Side-chain swaps in a minibinder against a DUF6922 protein

Our target was a DUF6922 domain-containing protein from Clostridia.

Target sequence: MSLPGFLKQFFWDVAFADLDARADYYFVIERLLEFGNDRAIRWVLEQYTDAELLEVIKTSPRLSIKTGSFWRCYYHLQEDELRCLRPPSHRGDKRHWNY

Starting binder sequence: PLKYGFLLFYDKTVKSDEEAKKKALEYAKKKYPGEDIEVVSAYVNKDEDGTPFVTAIVGSKGAKEPIDEVIEDFMKDLAERN

Backbone model:
């Protein structure tokens, strides 16, 4: 299934016509959650299941802290459930303690 | 009348999610006077510099289907931070 044309502006680095909403779902969700406008986010929520969205939200290291923090509120997640909010090496995160 | 809203604000005094919920309620009562407000979720976060900020979804009691207003608020906050 091809993507609707109003999304083209968010896929500047690929051949937009070659994107498939099912085969490329992770990439499409990840890009639109970070860079999409309100219309794009609404389309994402209509197009994909909560399970598909949560997979991307929890596992993506490429979402910004503000984007991750919003979806944390939306889905009632713990901070440590999101890759983008966890420190990858336990360096300098004030919420992380070593004994 | 308010259905739902998303709040993002910096507050150095907030150290826990419990404090974030209290602050989000105070902020929402000022922003939406006369509404019976509940805090759906609220969290303390730290940006890349370690500066604390609060994110919250608030709404009128009994409201359903929060997504449209919440996304609009989020997009405005994101644009203002750039």
């Amino acid at each position: 299934m091809s993507l609707p044309g109003f999304l083209k502006q968010f896929f500047w680095d690929v051949a937009f016509a070659d994107l498939d909403a099912r085969a490329d779902y992770y990439f499409v969700i990840e890009r639109l959650l970070e860079f999409g406008n309100d219309r794009a986010i609404r389309w994402v929520l209509e197009q994909y299941t909560d399970a598909e969205l949560l997979e991307v939200i929890k596992t993506s290291p490429r979402l910004s802290i503000k984007t991750g923090s919003f979806w944390r509120c939306y889905y009632h997640l713990q901070e440590d459930e999101l890759r983008c909010l966890r420190p990858p090496s336990h360096r300098g995160d004030k919420r992380h303690w070593n004994y | 009348p308010l259905k739902y809203g998303f709040l993002l604000f910096y507050d150095k005094t907030v150290k826990s999610d419990e404090e974030a919920k209290k602050k989000a309620l105070e902020y929402a009562k000022k922003k939406y006077p006369g509404e019976d407000i509940e805090v759906v979720s609220a969290y303390v976060n730290k940006d890349e510099d370690g500066t604390p900020f609060v994110t919250a979804i608030v709404g009128s009691k009994g409201a359903k289907e929060p997504i449209d207003e919440v996304i609009e608020d989020f997009m405005k906050d994101l644009a203002e931070r750039n």

Every structure and every change in binding here was computed, not measured.

1. We began with two binder swaps, Phe53Tyr in the third strand and Met75Ser in the second helix. Phe53 had rested against the target's Ile65, Lys66 and Ser69, and Met75 against its Asn37 and Asp38. For this mutant, we'd expect binding on par with the starting design, which stayed as the current lead. Tyr53 kept target Ile65 and hydrogen-bonded to Ser69, while the shorter Ser75 packed only against target Asn37. The new bond may have offset the lost packing.

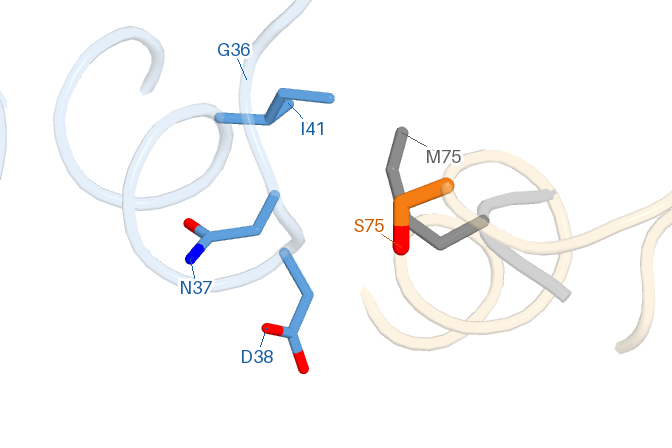
Met75Ser near target Asn37 and Asp38, with the old side chain gray, the new one orange and target residues blue. Each close-up shows one of several predicted models, with close polar atoms joined by dashes; the text goes by what most predictions agree on, which may be fewer bonds.

2. Next came Leu8Phe, Asn45Leu, Glu72Asp and Phe74Gln. On the binder's strands, Leu8 had touched target Lys66, and Asn45 had hydrogen-bonded to target Ser69 and Arg72. On its second helix, Glu72 had sat near target Asp38, and Phe74 against target Thr67 and Phe70. All told, this mutant was predicted to bind far more weakly than the current lead. It could not be placed reliably, though losing both hydrogen bonds and aromatic packing was a plausible cause.

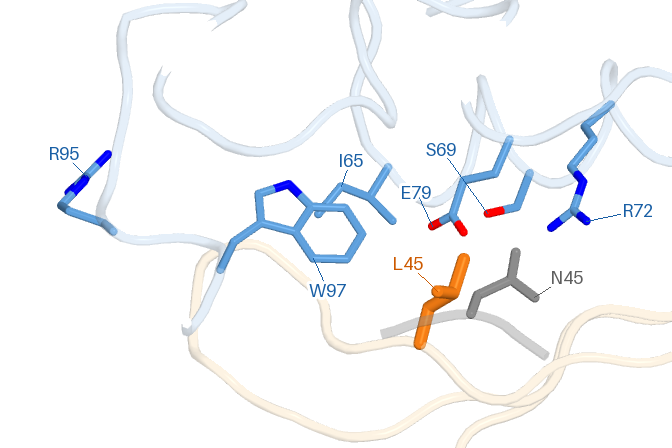
Asn45Leu with target Ile65, Ser69 and Arg72.

3. This mutant paired Glu48Asp, in a loop, with Ile71Phe, in the second helix. Glu48 had leaned on target Ile65, and Ile71 on target Asp38 and Ile41. With these swaps, the binder's modelled hold loosened. Asp48 hardly reached target Ile65, while Phe71 added target Asn37 and Phe70. The binder shifted and its Met75 lost its contacts, suggesting that the ring was too bulky there.

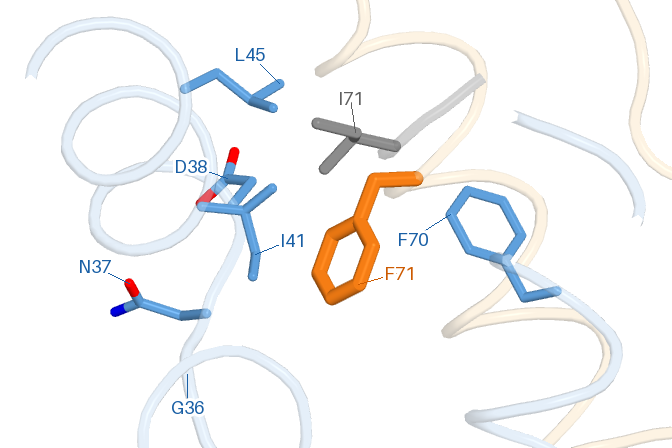
Ile71Phe among target Asn37, Asp38, Ile41 and Phe70.

4. Then came Ser41Leu and Tyr43Ala in the second strand, with Val70Arg and Ile71Tyr in the second helix. Ser41 had hydrogen-bonded to the backbone of target Cys73, and Tyr43 had covered target Arg72 and Cys73. Val70 had met target Phe70, and Ile71 target Asp38 and Ile41. In the prediction, this mutant engaged the target far less strongly than the current lead did. No dependable arrangement emerged, and a charge facing the target's nonpolar Phe70 was just one possible culprit.

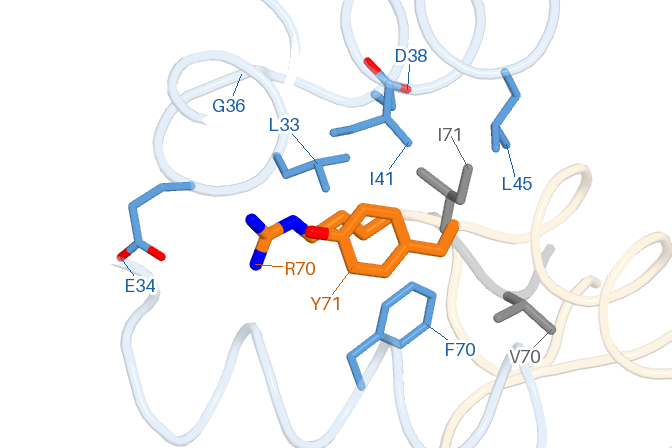
Val70Arg and Ile71Tyr, overlaid on the earlier design's pose, near target Asp38, Ile41 and Phe70.

5. Here the swaps were Phe6Met and Ser41Asp. Phe6, in the first strand, had lain against target Phe70 and Cys73, and Ser41 had bonded to that cysteine's backbone. For this pair, binding was expected to be weaker than the current lead's. Met6 kept both neighbours, but Asp41 bonded to target His76 instead, and the backbone bond from binder Val44 to target Arg72 disappeared. Changing partners may have drawn the second strand out of position.

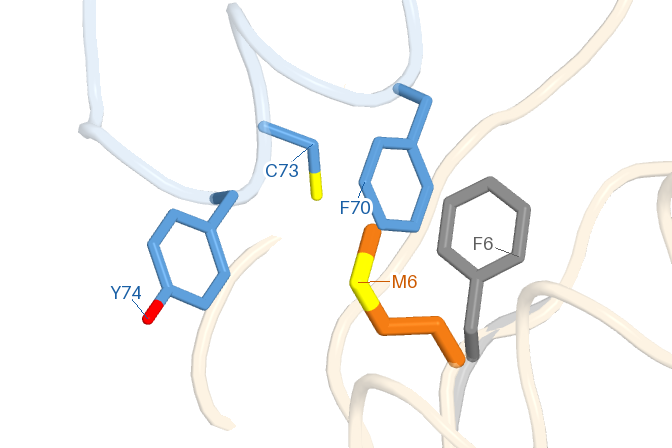
Phe6Met beside target Phe70, Cys73 and Tyr74.

6. Tyr43Trp and Asn45Phe both fell on the second strand, where Tyr43 had contacted target Arg72 and Cys73 and Asn45 had bonded to target Ser69 and Arg72. Overall, the mutant's computed binding was much weaker. Its contacts were too uncertain to read, but a phenyl ring cannot make asparagine's hydrogen bonds, and two enlarged side chains may have crowded the target's helix.

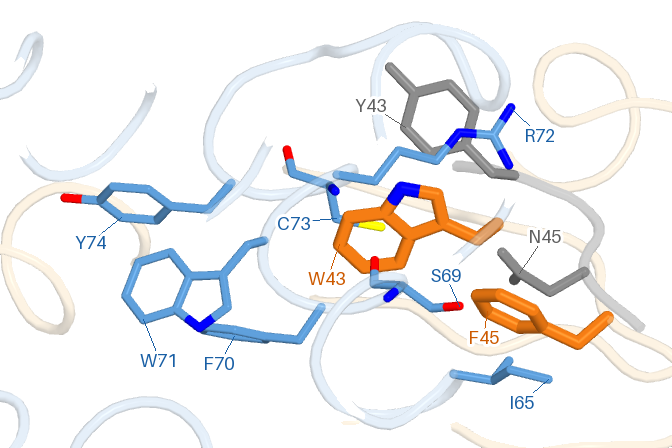
Asn45Phe and Tyr43Trp, overlaid on the earlier design's pose, with target Ser69, Arg72 and Cys73.

7. Another mutant combined Ser41Val, Tyr43Met and Thr55Met. Ser41 and Tyr43 had shared target Cys73, with Tyr43 also on target Arg72, while Thr55 in the third strand had touched target Ser69. With these three, the predicted hold loosened sharply. The binder found no convincing position, perhaps because valine lacks serine's hydroxyl, or because methionine needed more room than threonine had.

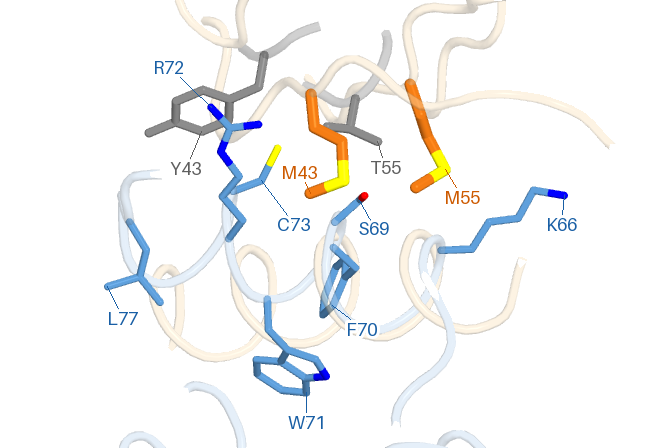
Tyr43Met and Thr55Met, overlaid on the earlier design's pose, facing target Ser69, Arg72 and Cys73.

8. Asn45Leu then appeared with Glu72Arg. Asn45 had bonded to target Ser69 and Arg72, and Glu72 had put a negative charge beside the target's negative Asp38. As modelled, this mutant engaged the target less strongly than the current lead did. The binder's new Arg72 formed a salt bridge with target Asp38 but also approached the target's positive Arg42. The binder moved, its Val44 lost the backbone bond, and its Leu45 settled against target Glu79 and Leu85. The missing hydrogen bonds probably outweighed the bridge.

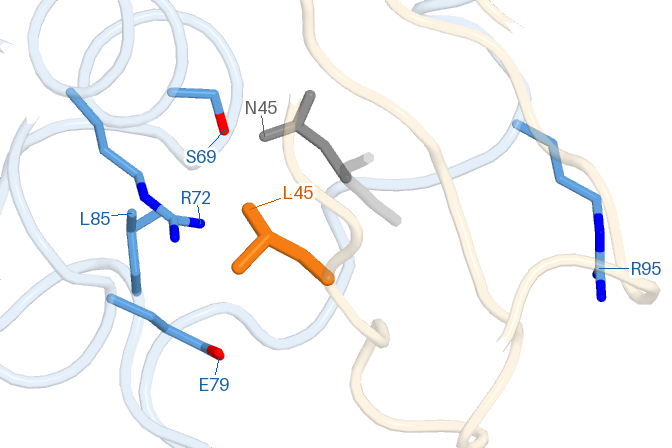
Asn45Leu with target Ser69, Arg72, Glu79 and Leu85.

9. The next pair was Val40Lys and Glu72Pro. Val40, in the second strand, had only grazed target His76, and Glu72 had faced target Asp38. For this mutant, we'd expect stronger binding than the current lead's, and both swaps were carried forward. Lys40 still just brushed target His76, and Pro72 made little contact with target Asp38 or Arg42. Relief of charge repulsion was a reasonable explanation, although proline usually strains a helix and neither swap was tested alone.

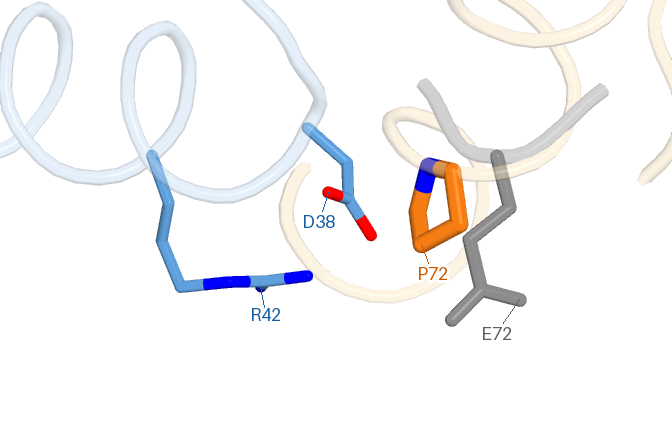
Glu72Pro opposite target Asp38 and Arg42.

10. Onto that design went Ser41Met and Ala56Met. Ser41 had both bonded to and packed against target Cys73, which Ala56 in the third strand scarcely reached. Taken together, the mutant was predicted to bind far more weakly. Met41 touched target Cys73 and His76 without the hydrogen bond, and Met56 added little. Binder Asp17, Val44 and Asn45 all lost their polar links to target Arg72, so the extra bulk may have pried this edge open.

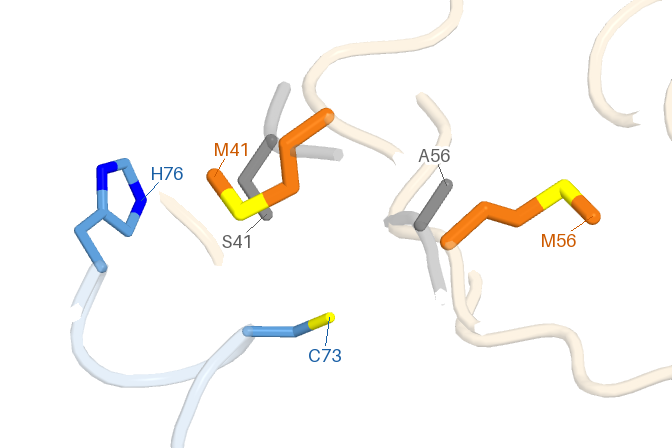
Ser41Met and Ala56Met near target Cys73 and His76.

11. Phe6Trp arrived with Asp47Ile. In the current lead, Phe6 had rested on target Phe70, while Asp47 in the second strand had skimmed target Ile65. With these swaps, the computed hold loosened greatly. There was no trustworthy complex to inspect, but tryptophan may have been too large for the space beside target Phe70.

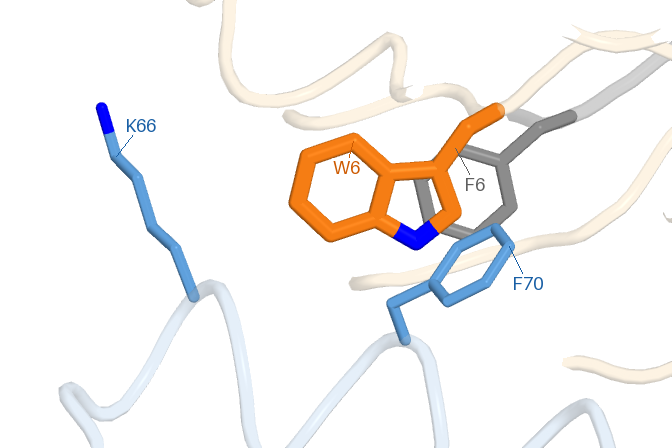
Phe6Trp next to target Lys66 and Phe70.

12. This mutant carried Tyr4Ser in the first strand, Glu65Ile and Pro66Thr in a loop, and Pro72Arg in the second helix. Of the old residues, only Pro72 had even lightly met the target, at Asp38 and Arg42; the rest had no lasting contact. The mutant was predicted to engage the target more strongly than the current lead did, and all four swaps were kept. Binder Arg72 only brushed target Asp38, and the other three still had no steady partner. Elsewhere, binder Tyr10 gained a hydrogen bond to target Lys66, and binder Phe6 and Asn45 gained packing against target Cys73 and Ser69, respectively. Removing proline may have steadied the helix, but the swapped residues' own contacts did not explain the gain.

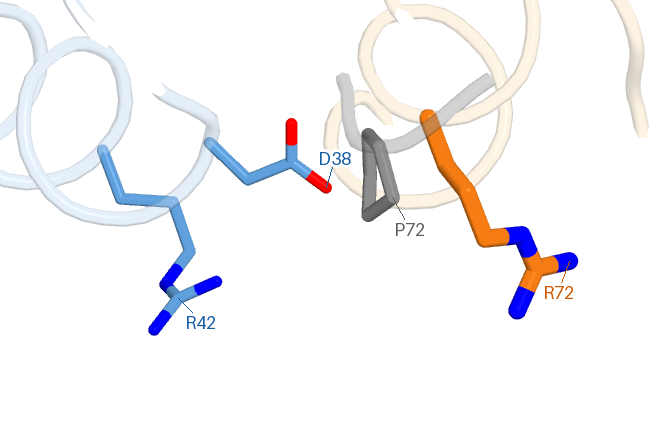
Pro72Arg with target Asp38 and Arg42.

13. Then came Pro1Asn, Leu8Ile, Glu48Asp and Ile65Glu. Leu8 had touched target Lys66 and Glu48 target Ile65, while the binder's own Pro1 and Ile65, both in loops, had no regular partners. For this mutant, expected binding was weaker than the current lead's. Ile8 kept its contact, and Asn1 and Glu65 made no steady ones. Binder Asp47 gained a salt bridge to target Lys66 as binder Leu78 lost touch with it. Asp48 again hardly reached target Ile65, so the shorter side chain may have contributed.

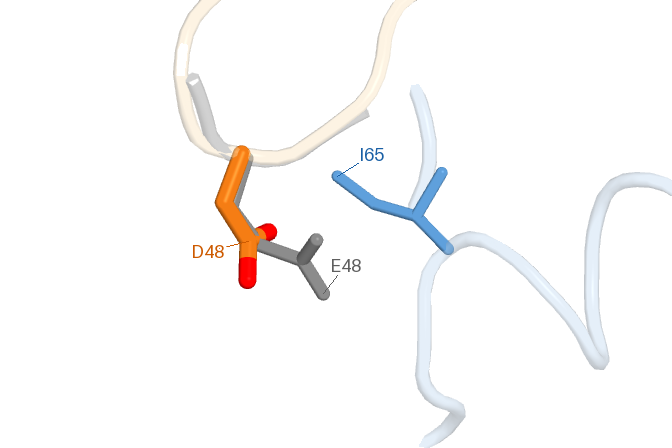
Glu48Asp beside target Ile65.

14. Phe6Tyr, Tyr43Gln and Met75Val came together. Phe6 had lain against target Phe70 and Cys73, Tyr43 against target Arg72, Cys73 and His76, and Met75 against target Asp38 and Ile41. All told, this mutant was predicted to bind more strongly, and it became the current lead. Tyr6 kept both partners, Gln43 kept target Arg72 and Cys73, and Val75 met target Asn37 and Asp38. Binder Phe74 gained target Ile41 while leaving Lys66. Smaller side chains at binder positions 43 and 75 may have allowed a closer fit, though no single swap could be credited.

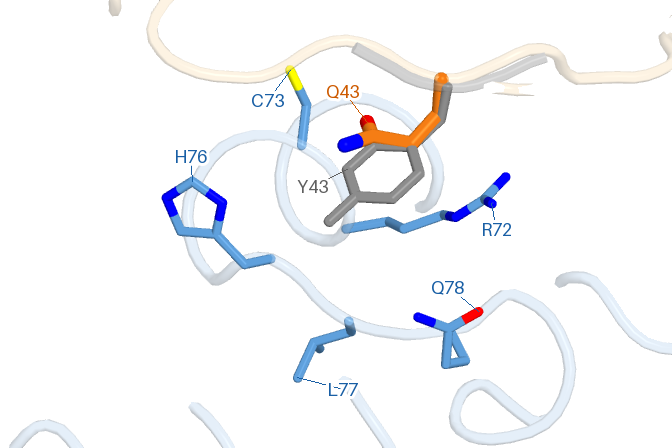
Tyr43Gln alongside target Arg72, Cys73 and His76.

15. Next were Asp17Glu and Phe53Leu. Asp17, in the first helix, had formed a salt bridge with target Arg72, and Phe53 had spanned target Ile65, Lys66 and Ser69. With this pair, the modelled hold loosened a great deal. Glu17 made no steady contact, and Leu53 only grazed target Lys66 and Ser69. Binder Gln43 gained hydrogen bonds to target Arg72 and Cys73, but these apparently could not replace the bridge and the broad aromatic face.

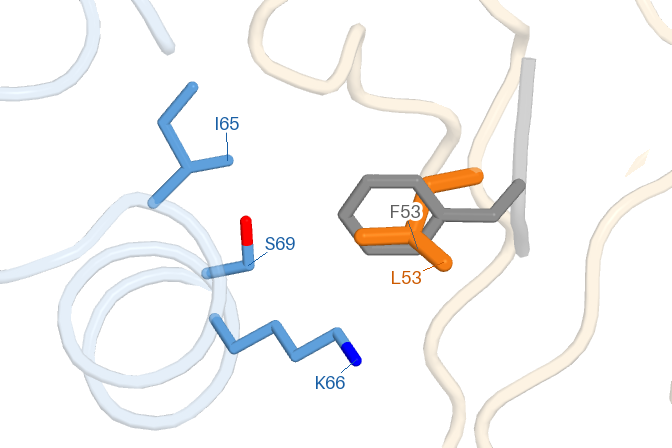
Phe53Leu facing target Ile65, Lys66 and Ser69.

16. Tyr6Ile, Tyr10Leu, Asn45Ser and Ile57Phe spanned three strands. Tyr6 had touched target Phe70 and Cys73, and Ile57 target Cys73 and Tyr74. Tyr10 had bonded to target Lys66, and Asn45 to target Ser69 and Arg72. By prediction, this mutant engaged the target far less strongly than the current lead did. Phe57 added target Phe70, but Ile6 lost target Cys73. Leu10 and Ser45 made none of the old hydrogen bonds, and binder Ser41 lost its own, which likely cost more than the new contacts returned.

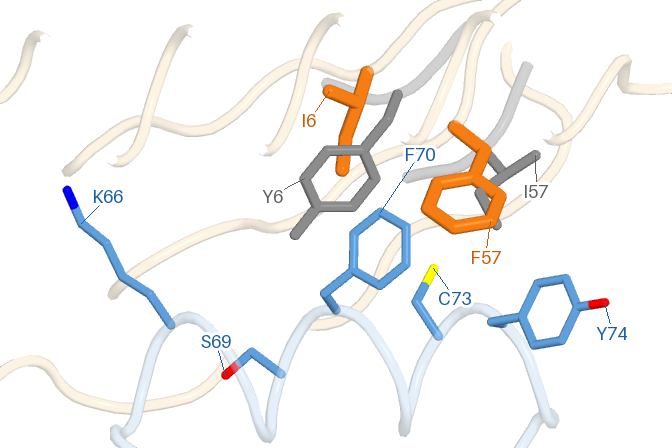
Ile57Phe and Tyr6Ile around target Phe70, Cys73 and Tyr74.

17. This mutant held Tyr6Glu, Ile57Val, Phe74Glu and Leu78Gln. Tyr6 and Ile57 had together covered target Phe70, Cys73 and Tyr74. On the second helix, Phe74 had met target Ile41, Thr67 and Phe70, and Leu78 had skimmed target Glu34, Lys66 and Thr67. For these swaps, we'd expect far weaker binding than the current lead's. The placement was unresolved, but two negative charges against a largely nonpolar patch were probably costly.

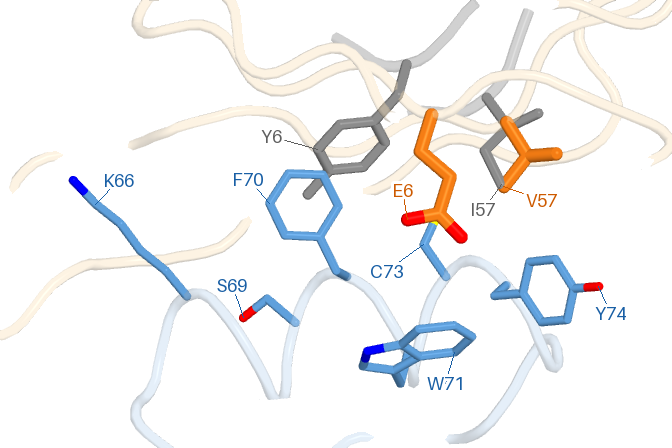
Tyr6Glu and Ile57Val with target Phe70, Cys73 and Tyr74.

The best design overall was mutant 14, predicted to bind far more strongly than the start, with a confidently modelled interface. It differed from the start by Tyr4Ser, Phe6Tyr, Val40Lys, Tyr43Gln, Glu65Ile, Pro66Thr, Glu72Arg and Met75Val.

Final binder sequence: PLKSGYLLFYDKTVKSDEEAKKKALEYAKKKYPGEDIEVKSAQVNKDEDGTPFVTAIVGSKGAKITIDEVIRDFVKDLAERN

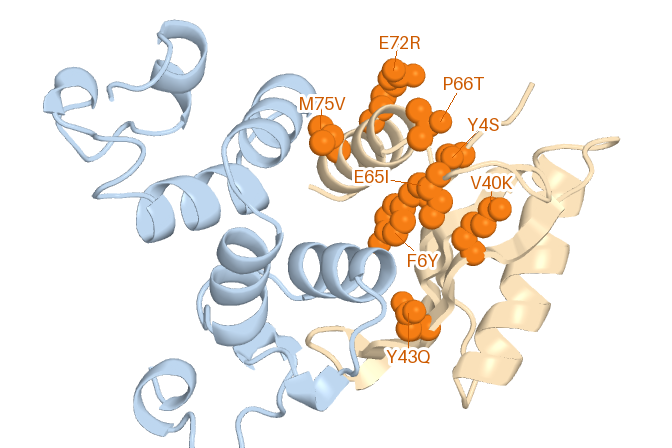
The whole final complex, with the target pale blue, the binder pale orange and side chains that differ from the start as orange spheres.

So what did this target want? Swaps always came in groups, so each positional lesson was an inference. The predictions favored nonpolar cover for the target's Ile41, Leu45, Phe70, Cys73 and Tyr74. On the binder, that meant phenylalanine or tyrosine at position 6, Phe74, and the aliphatic Ile57, Ile67, Val70 and Ile71. They also favored an aromatic ring at binder position 53 and the reach of Glu48, both against target Ile65.

Beside that packing, the predictions favored short, precisely placed polar groups: binder Ser41 for the backbone of target Cys73, Asn45 for target Ser69 and Arg72, and Asp17 and the Val44 backbone for that same arginine. Binder Tyr10 added a bond to target Lys66, and Gln43 and Val75 sufficed where larger residues had been.

What the predictions disfavored on the binder was replacing Ser41 or Asn45, putting a ring at 71, or bringing charge into 6, 70 or 74. They also leaned against an acidic side chain at binder position 72, next to the target's Asp38.